Designing a nanobody against dihydropteroate synthase

A protein surface that mixes acidic side chains, hydrophobic side chains and exposed backbone poses an awkward chemical problem. A binder has to displace water from all three, covering the greasy parts while supplying partners for the polar groups it buries. Our site, formed by helices and loops of dihydropteroate synthase from Verrucomicrobiota, is such a surface, and our binder is a 115-residue nanobody. All structures and binding effects here are predicted from computer-built interfaces, not measured.

The target sequence is: MLDFARAGHFPVILMHGIAHELPEEEAHPSAAIANWLTSHIAQIGISPERIVIDPGIGFGTTRPQDAAILADLDPLLELGLPVLIGLSRKRVVRHLYPDADRDQASAVLAHAAWRNGAAILRLHELQPLQQILAQKN

The starting nanobody is: EVQLVESGGGLVQAGESLRLSCAASGSISRYNRLGWYRQPPGKQREGVAAIINDDRLKYAESVKGRFAISKANAKNTVYLQMNSLRPEDTAVYYCKVTRNLEQYWGQGTQVTVSS

Numbering runs sequentially along each chain, not by an antibody scheme. In the starting model, the nanobody's CDR1 loop meets target D74, E78 and G80, and framework Y37 hydrogen-bonds to target E78. CDR2 reaches target D74, L77 and the stretch from W114 to A118. CDR3 runs along target E78 to L81 and extends to I41, P48 and E49. Each design makes one swap in the parent, meaning the best design so far.

The thing to know about I52->M is that it is predicted to leave the interaction with the target about the same. In CDR2, I52 rests against target L77. Methionine only grazes target L77 and G117, while binder R33 picks up contact with L77, so the small changes may cancel. The starting design remains the parent.

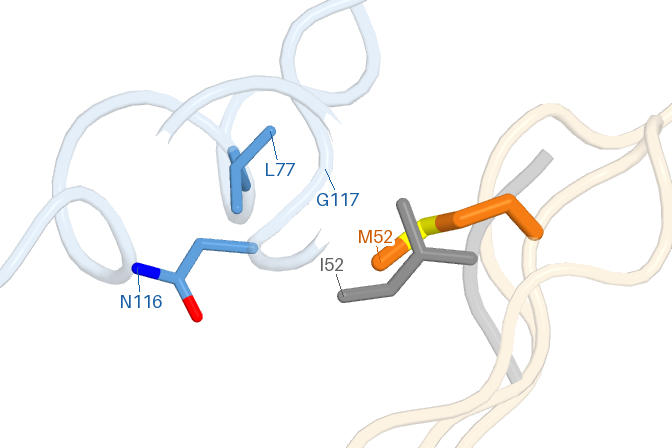
I52->M is shown with the old side chain in gray, the new one in orange and target L77, N116 and G117 in blue. Throughout, dashed lines are the polar contacts of just the one model drawn; only those that persist from model to model count as bonds in the text.

If we introduce L101->D, what we see in the prediction is much looser binding. In CDR3, L101 nestles among target I41, P48, L79 and L81, and its backbone hydrogen-bonds to that of L79. The variant cannot be placed reliably, but a likely cause is the cost of burying a carboxylate among hydrophobic side chains. We keep leucine.

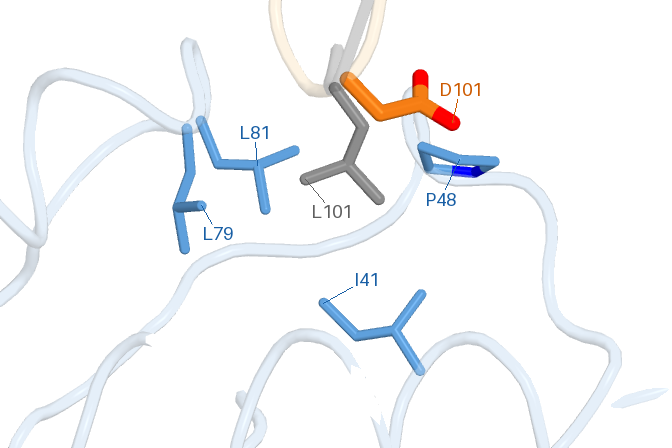
L101->D is laid onto the parent's pose beside target I41, P48, L79 and L81.

T98->R, compared with the parent, is predicted to reduce affinity sharply. This CDR3 threonine lies against target G80, where the lack of a side chain permits a close approach. No trustworthy binding geometry emerges for arginine, which may simply be too large for the space. The swap is dropped.

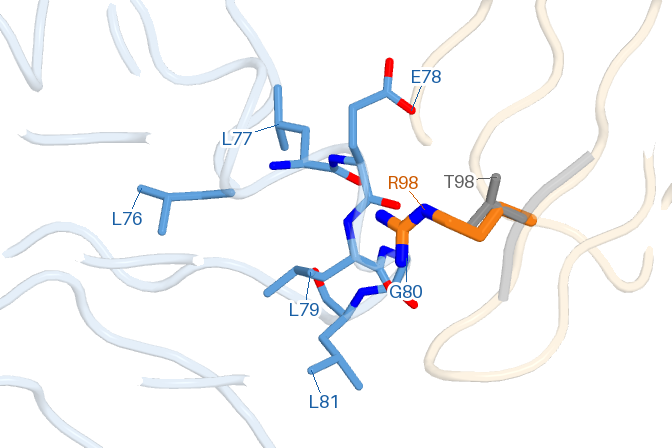
T98->R is laid onto the parent's pose along target residues L76 to L81.

The thing to know about N100->V is that it weakens the modelled interaction. N100, also in CDR3, touches target P48 and E49 and makes a main-chain hydrogen bond with G80. The variant's placement is uncertain. Valine branches at its beta carbon, right beside the backbone, and might disfavor the conformation that this bond needs. Asparagine stays.

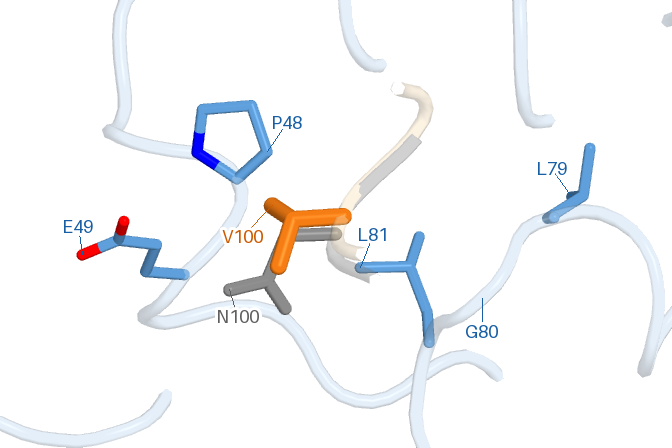
N100->V is shown near target P48, E49 and G80.

If we introduce L101->P, we can expect far looser binding. Proline lacks both leucine's reach toward the target's hydrophobic cluster and a backbone NH. It could therefore spoil the packing and the backbone pairing with target L79 together, although there is no dependable structure to confirm this. The parent is unchanged.

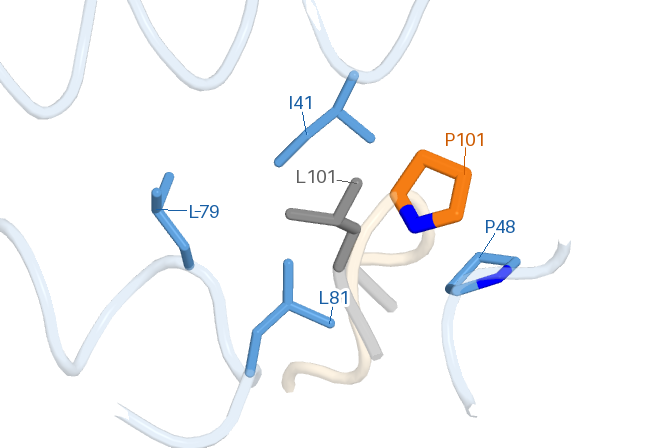
L101->P is shown with target I41, P48, L79 and L81.

R56->H, compared with the parent, is predicted to reduce affinity for the target. From CDR2, R56 lies along target W114, R115 and G117 and hydrogen-bonds to the backbone of W114 and A118. Histidine's contacts are unresolved, but its short side chain probably cannot reach the carbonyls as arginine does. We retain arginine.

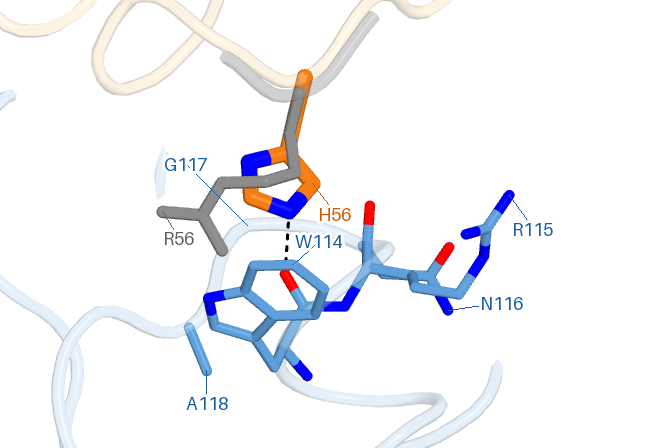
R56->H is shown beside target residues W114 to A118.

The thing to know about I52->P is that it is expected to weaken the interaction. The model does not settle on a bound arrangement. Proline may give up isoleucine's contact with target L77, or distort the backbone next to binder N53, which hydrogen-bonds to the main chain of target G117. This design is set aside.

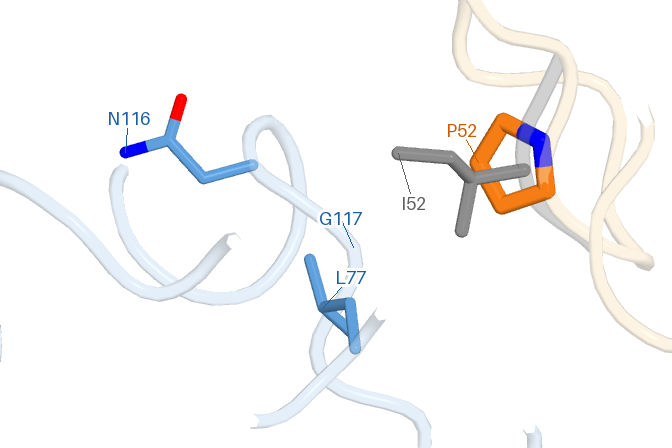
I52->P is shown with target L77, N116 and G117.

If we introduce N100->T, what we see is much looser computed binding, with no reliable placement. Threonine is polar like asparagine, so polarity alone seems insufficient beside target P48 and E49. It shares valine's beta branch, which supports the idea of a strained backbone, though the contacts do not explain why it fares worse. Again we keep N100.

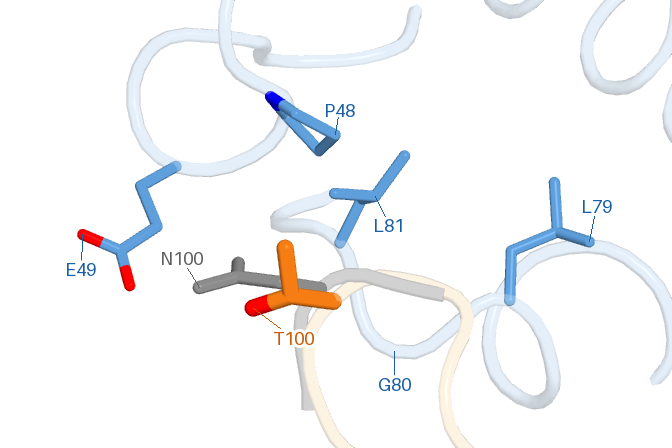
N100->T is shown near target P48, E49 and G80.

I52->W, compared with the parent, is predicted to lower affinity. Where the indole would sit is unclear. Since flexible methionine is tolerated here, a reasonable inference is that the space beside target L77 cannot take a broad, rigid ring. The parent stands.

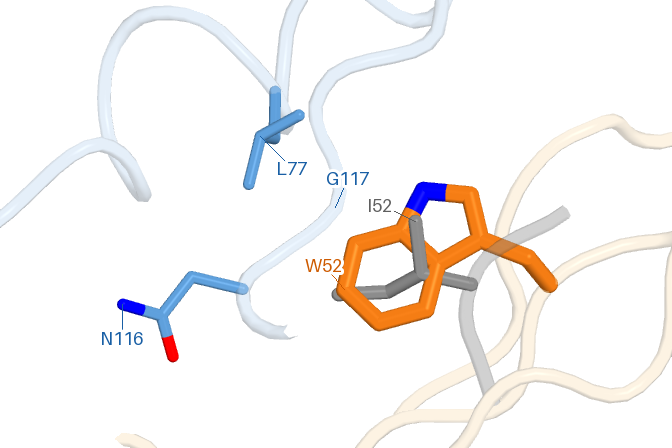
I52->W is shown with target L77, N116 and G117.

The thing to know about N32->G is that it leaves the predicted interaction essentially alone. In CDR1, N32 leans on target G80, which glycine scarcely reaches, and binder Y37 also loses its packing against target E78. Those contacts appear to contribute little. With no clear gain, the swap is not carried forward.

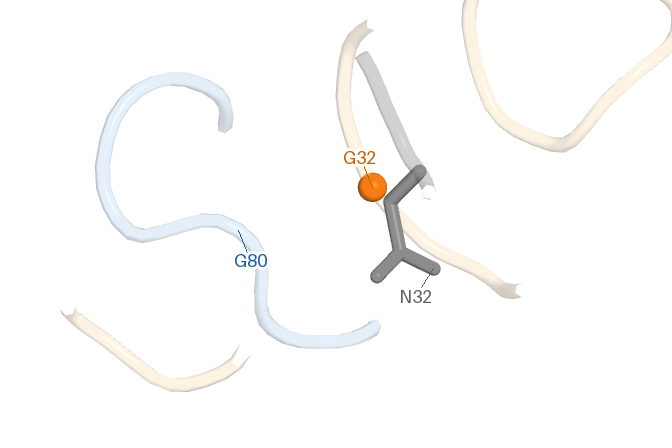
N32->G is shown opposite target G80.

If we introduce L101->V, what we see in the model is looser binding. The variant's contacts cannot be assigned with confidence. Valine is still hydrophobic but is a carbon smaller, so it probably fills less of the space among target I41, P48, L79 and L81. Leucine remains in the parent.

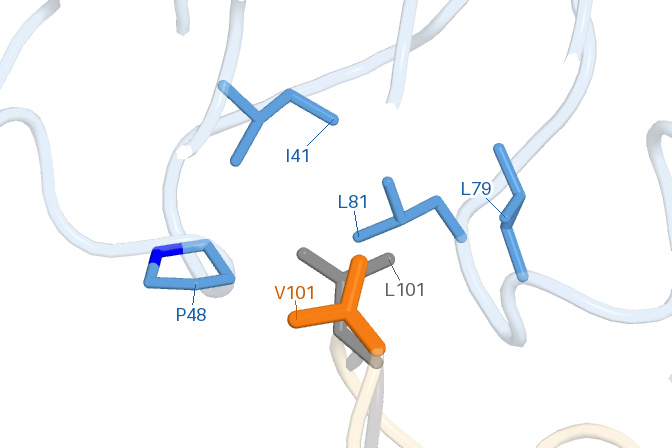
L101->V is shown with target I41, P48, L79 and L81.

R33->W, compared with the parent, is predicted to enhance affinity greatly. R33, in CDR1, forms salt bridges with target D74 and E78. Tryptophan gives these up and lies across D74, L77 and E78. Binder T98 also gains a hydrogen bond to the backbone of target E78 and contact with E78 and L79.

Why might a neutral ring suit an acidic patch? Salt bridges near water often yield little net energy, and binder K58 and K96 already pair with target D74 and E78, respectively. The indole probably does more by covering L77 and the carbon portions of the acids. This design becomes the parent.

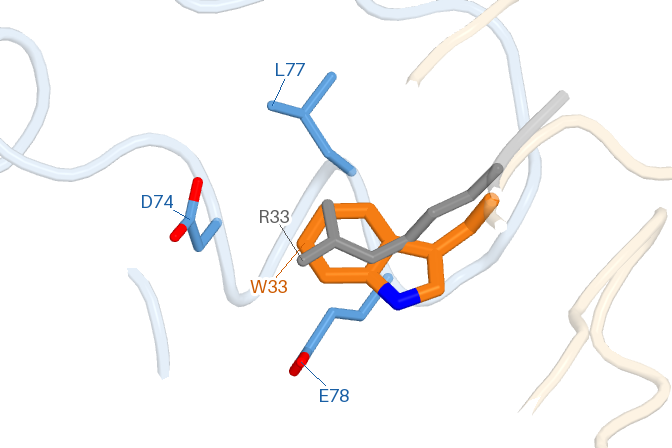
R33->W is shown with target D74, L77 and E78.

The thing to know about N32->R is that it strengthens the predicted interaction. Where asparagine meets only target G80, arginine extends along G80, L81 and P82, and binder N100 gains contact with target L81. No new salt bridge appears, so the benefit plausibly comes from the side chain's length more than its charge. R32 joins W33 in the new parent.

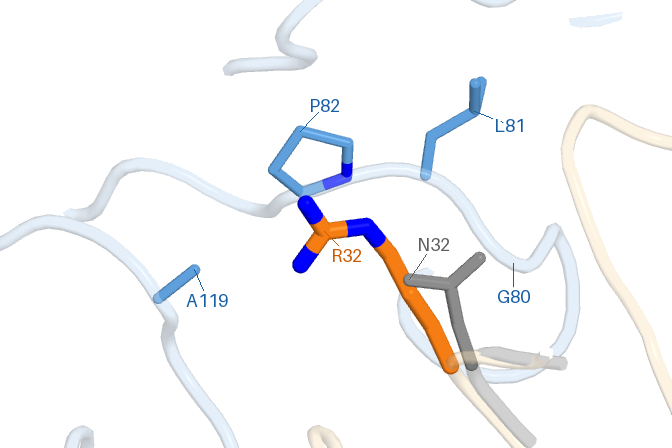
N32->R is shown with target G80, L81, P82 and A119.

If we introduce I52->V, we can expect tighter binding. In the current parent, I52 touches both target L77 and G117, and valine keeps both contacts with one carbon fewer. Binder K58 now rests against target L77 and hydrogen-bonds to the backbone of N116, which suggests that the smaller side chain makes room for its neighbor. V52 is carried forward with R32 and W33.

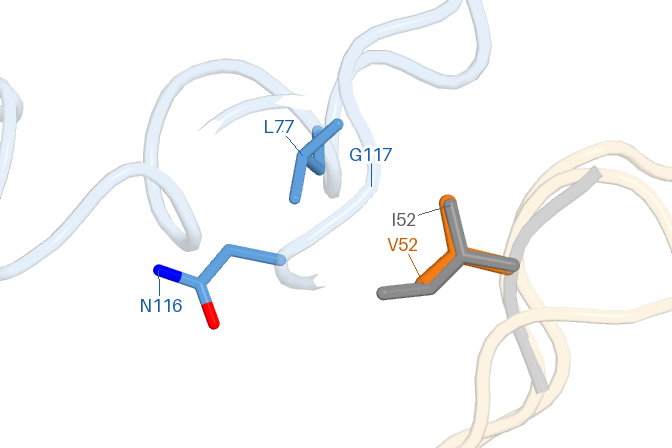
I52->V is shown with target L77, N116 and G117.

R56->Y, compared with the parent, is predicted to reduce affinity. Tyrosine still lies along target W114, R115 and G117, but a hydrogen bond to W114 replaces arginine's bonds to the backbone of both W114 and A118. Binder V52 loses touch with target G117, as does binder K58 with target L77. New packing of binder K58 and K96 against target D74 and E78 apparently does not compensate. As with histidine, a ring seems unable to span this backbone the way arginine does, so we keep R56.

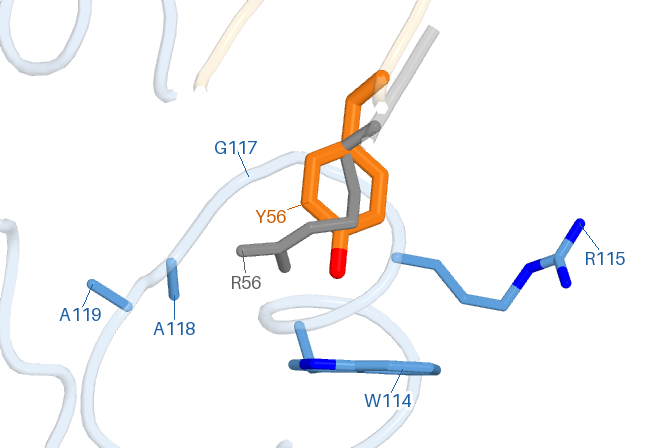
R56->Y is shown with target W114, R115, G117 and A118.

The best design overall is N32->R/R33->W/I52->V. It is predicted to bind far better than the starting nanobody, and its interface is modelled with confidence.

Its sequence is: EVQLVESGGGLVQAGESLRLSCAASGSISRYRWLGWYRQPPGKQREGVAAIVNDDRLKYAESVKGRFAISKANAKNTVYLQMNSLRPEDTAVYYCKVTRNLEQYWGQGTQVTVSS

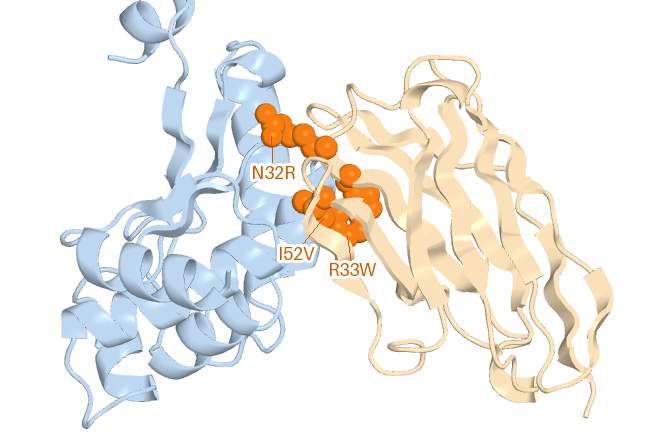
The final complex is shown with the target in pale blue, the binder in pale orange and the side chains from N32->R/R33->W/I52->V as orange spheres.

What does this target want from a binder? Over target D74, L77 and E78, the predictions favor a broad aromatic side chain at binder position 33, with binder Y37, K58 and K96 still supplying polar partners for the acids. They favor a long side chain at 32 to follow target G80 to P82, and arginine at 56, over histidine or tyrosine, to engage the backbone of target W114 and A118. At binder position 52 they prefer compact, aliphatic valine and disfavor both tryptophan and proline.

In CDR3, the predictions favor keeping what is already there: a small threonine at 98, asparagine at 100 and a full-length leucine at 101, with the last two pairing their main chain with target G80 and L79. The swaps to avoid are arginine at 98, beta-branched residues at 100, and a charge, a proline or a shorter side chain at 101, where the binder meets the target's hydrophobic cluster.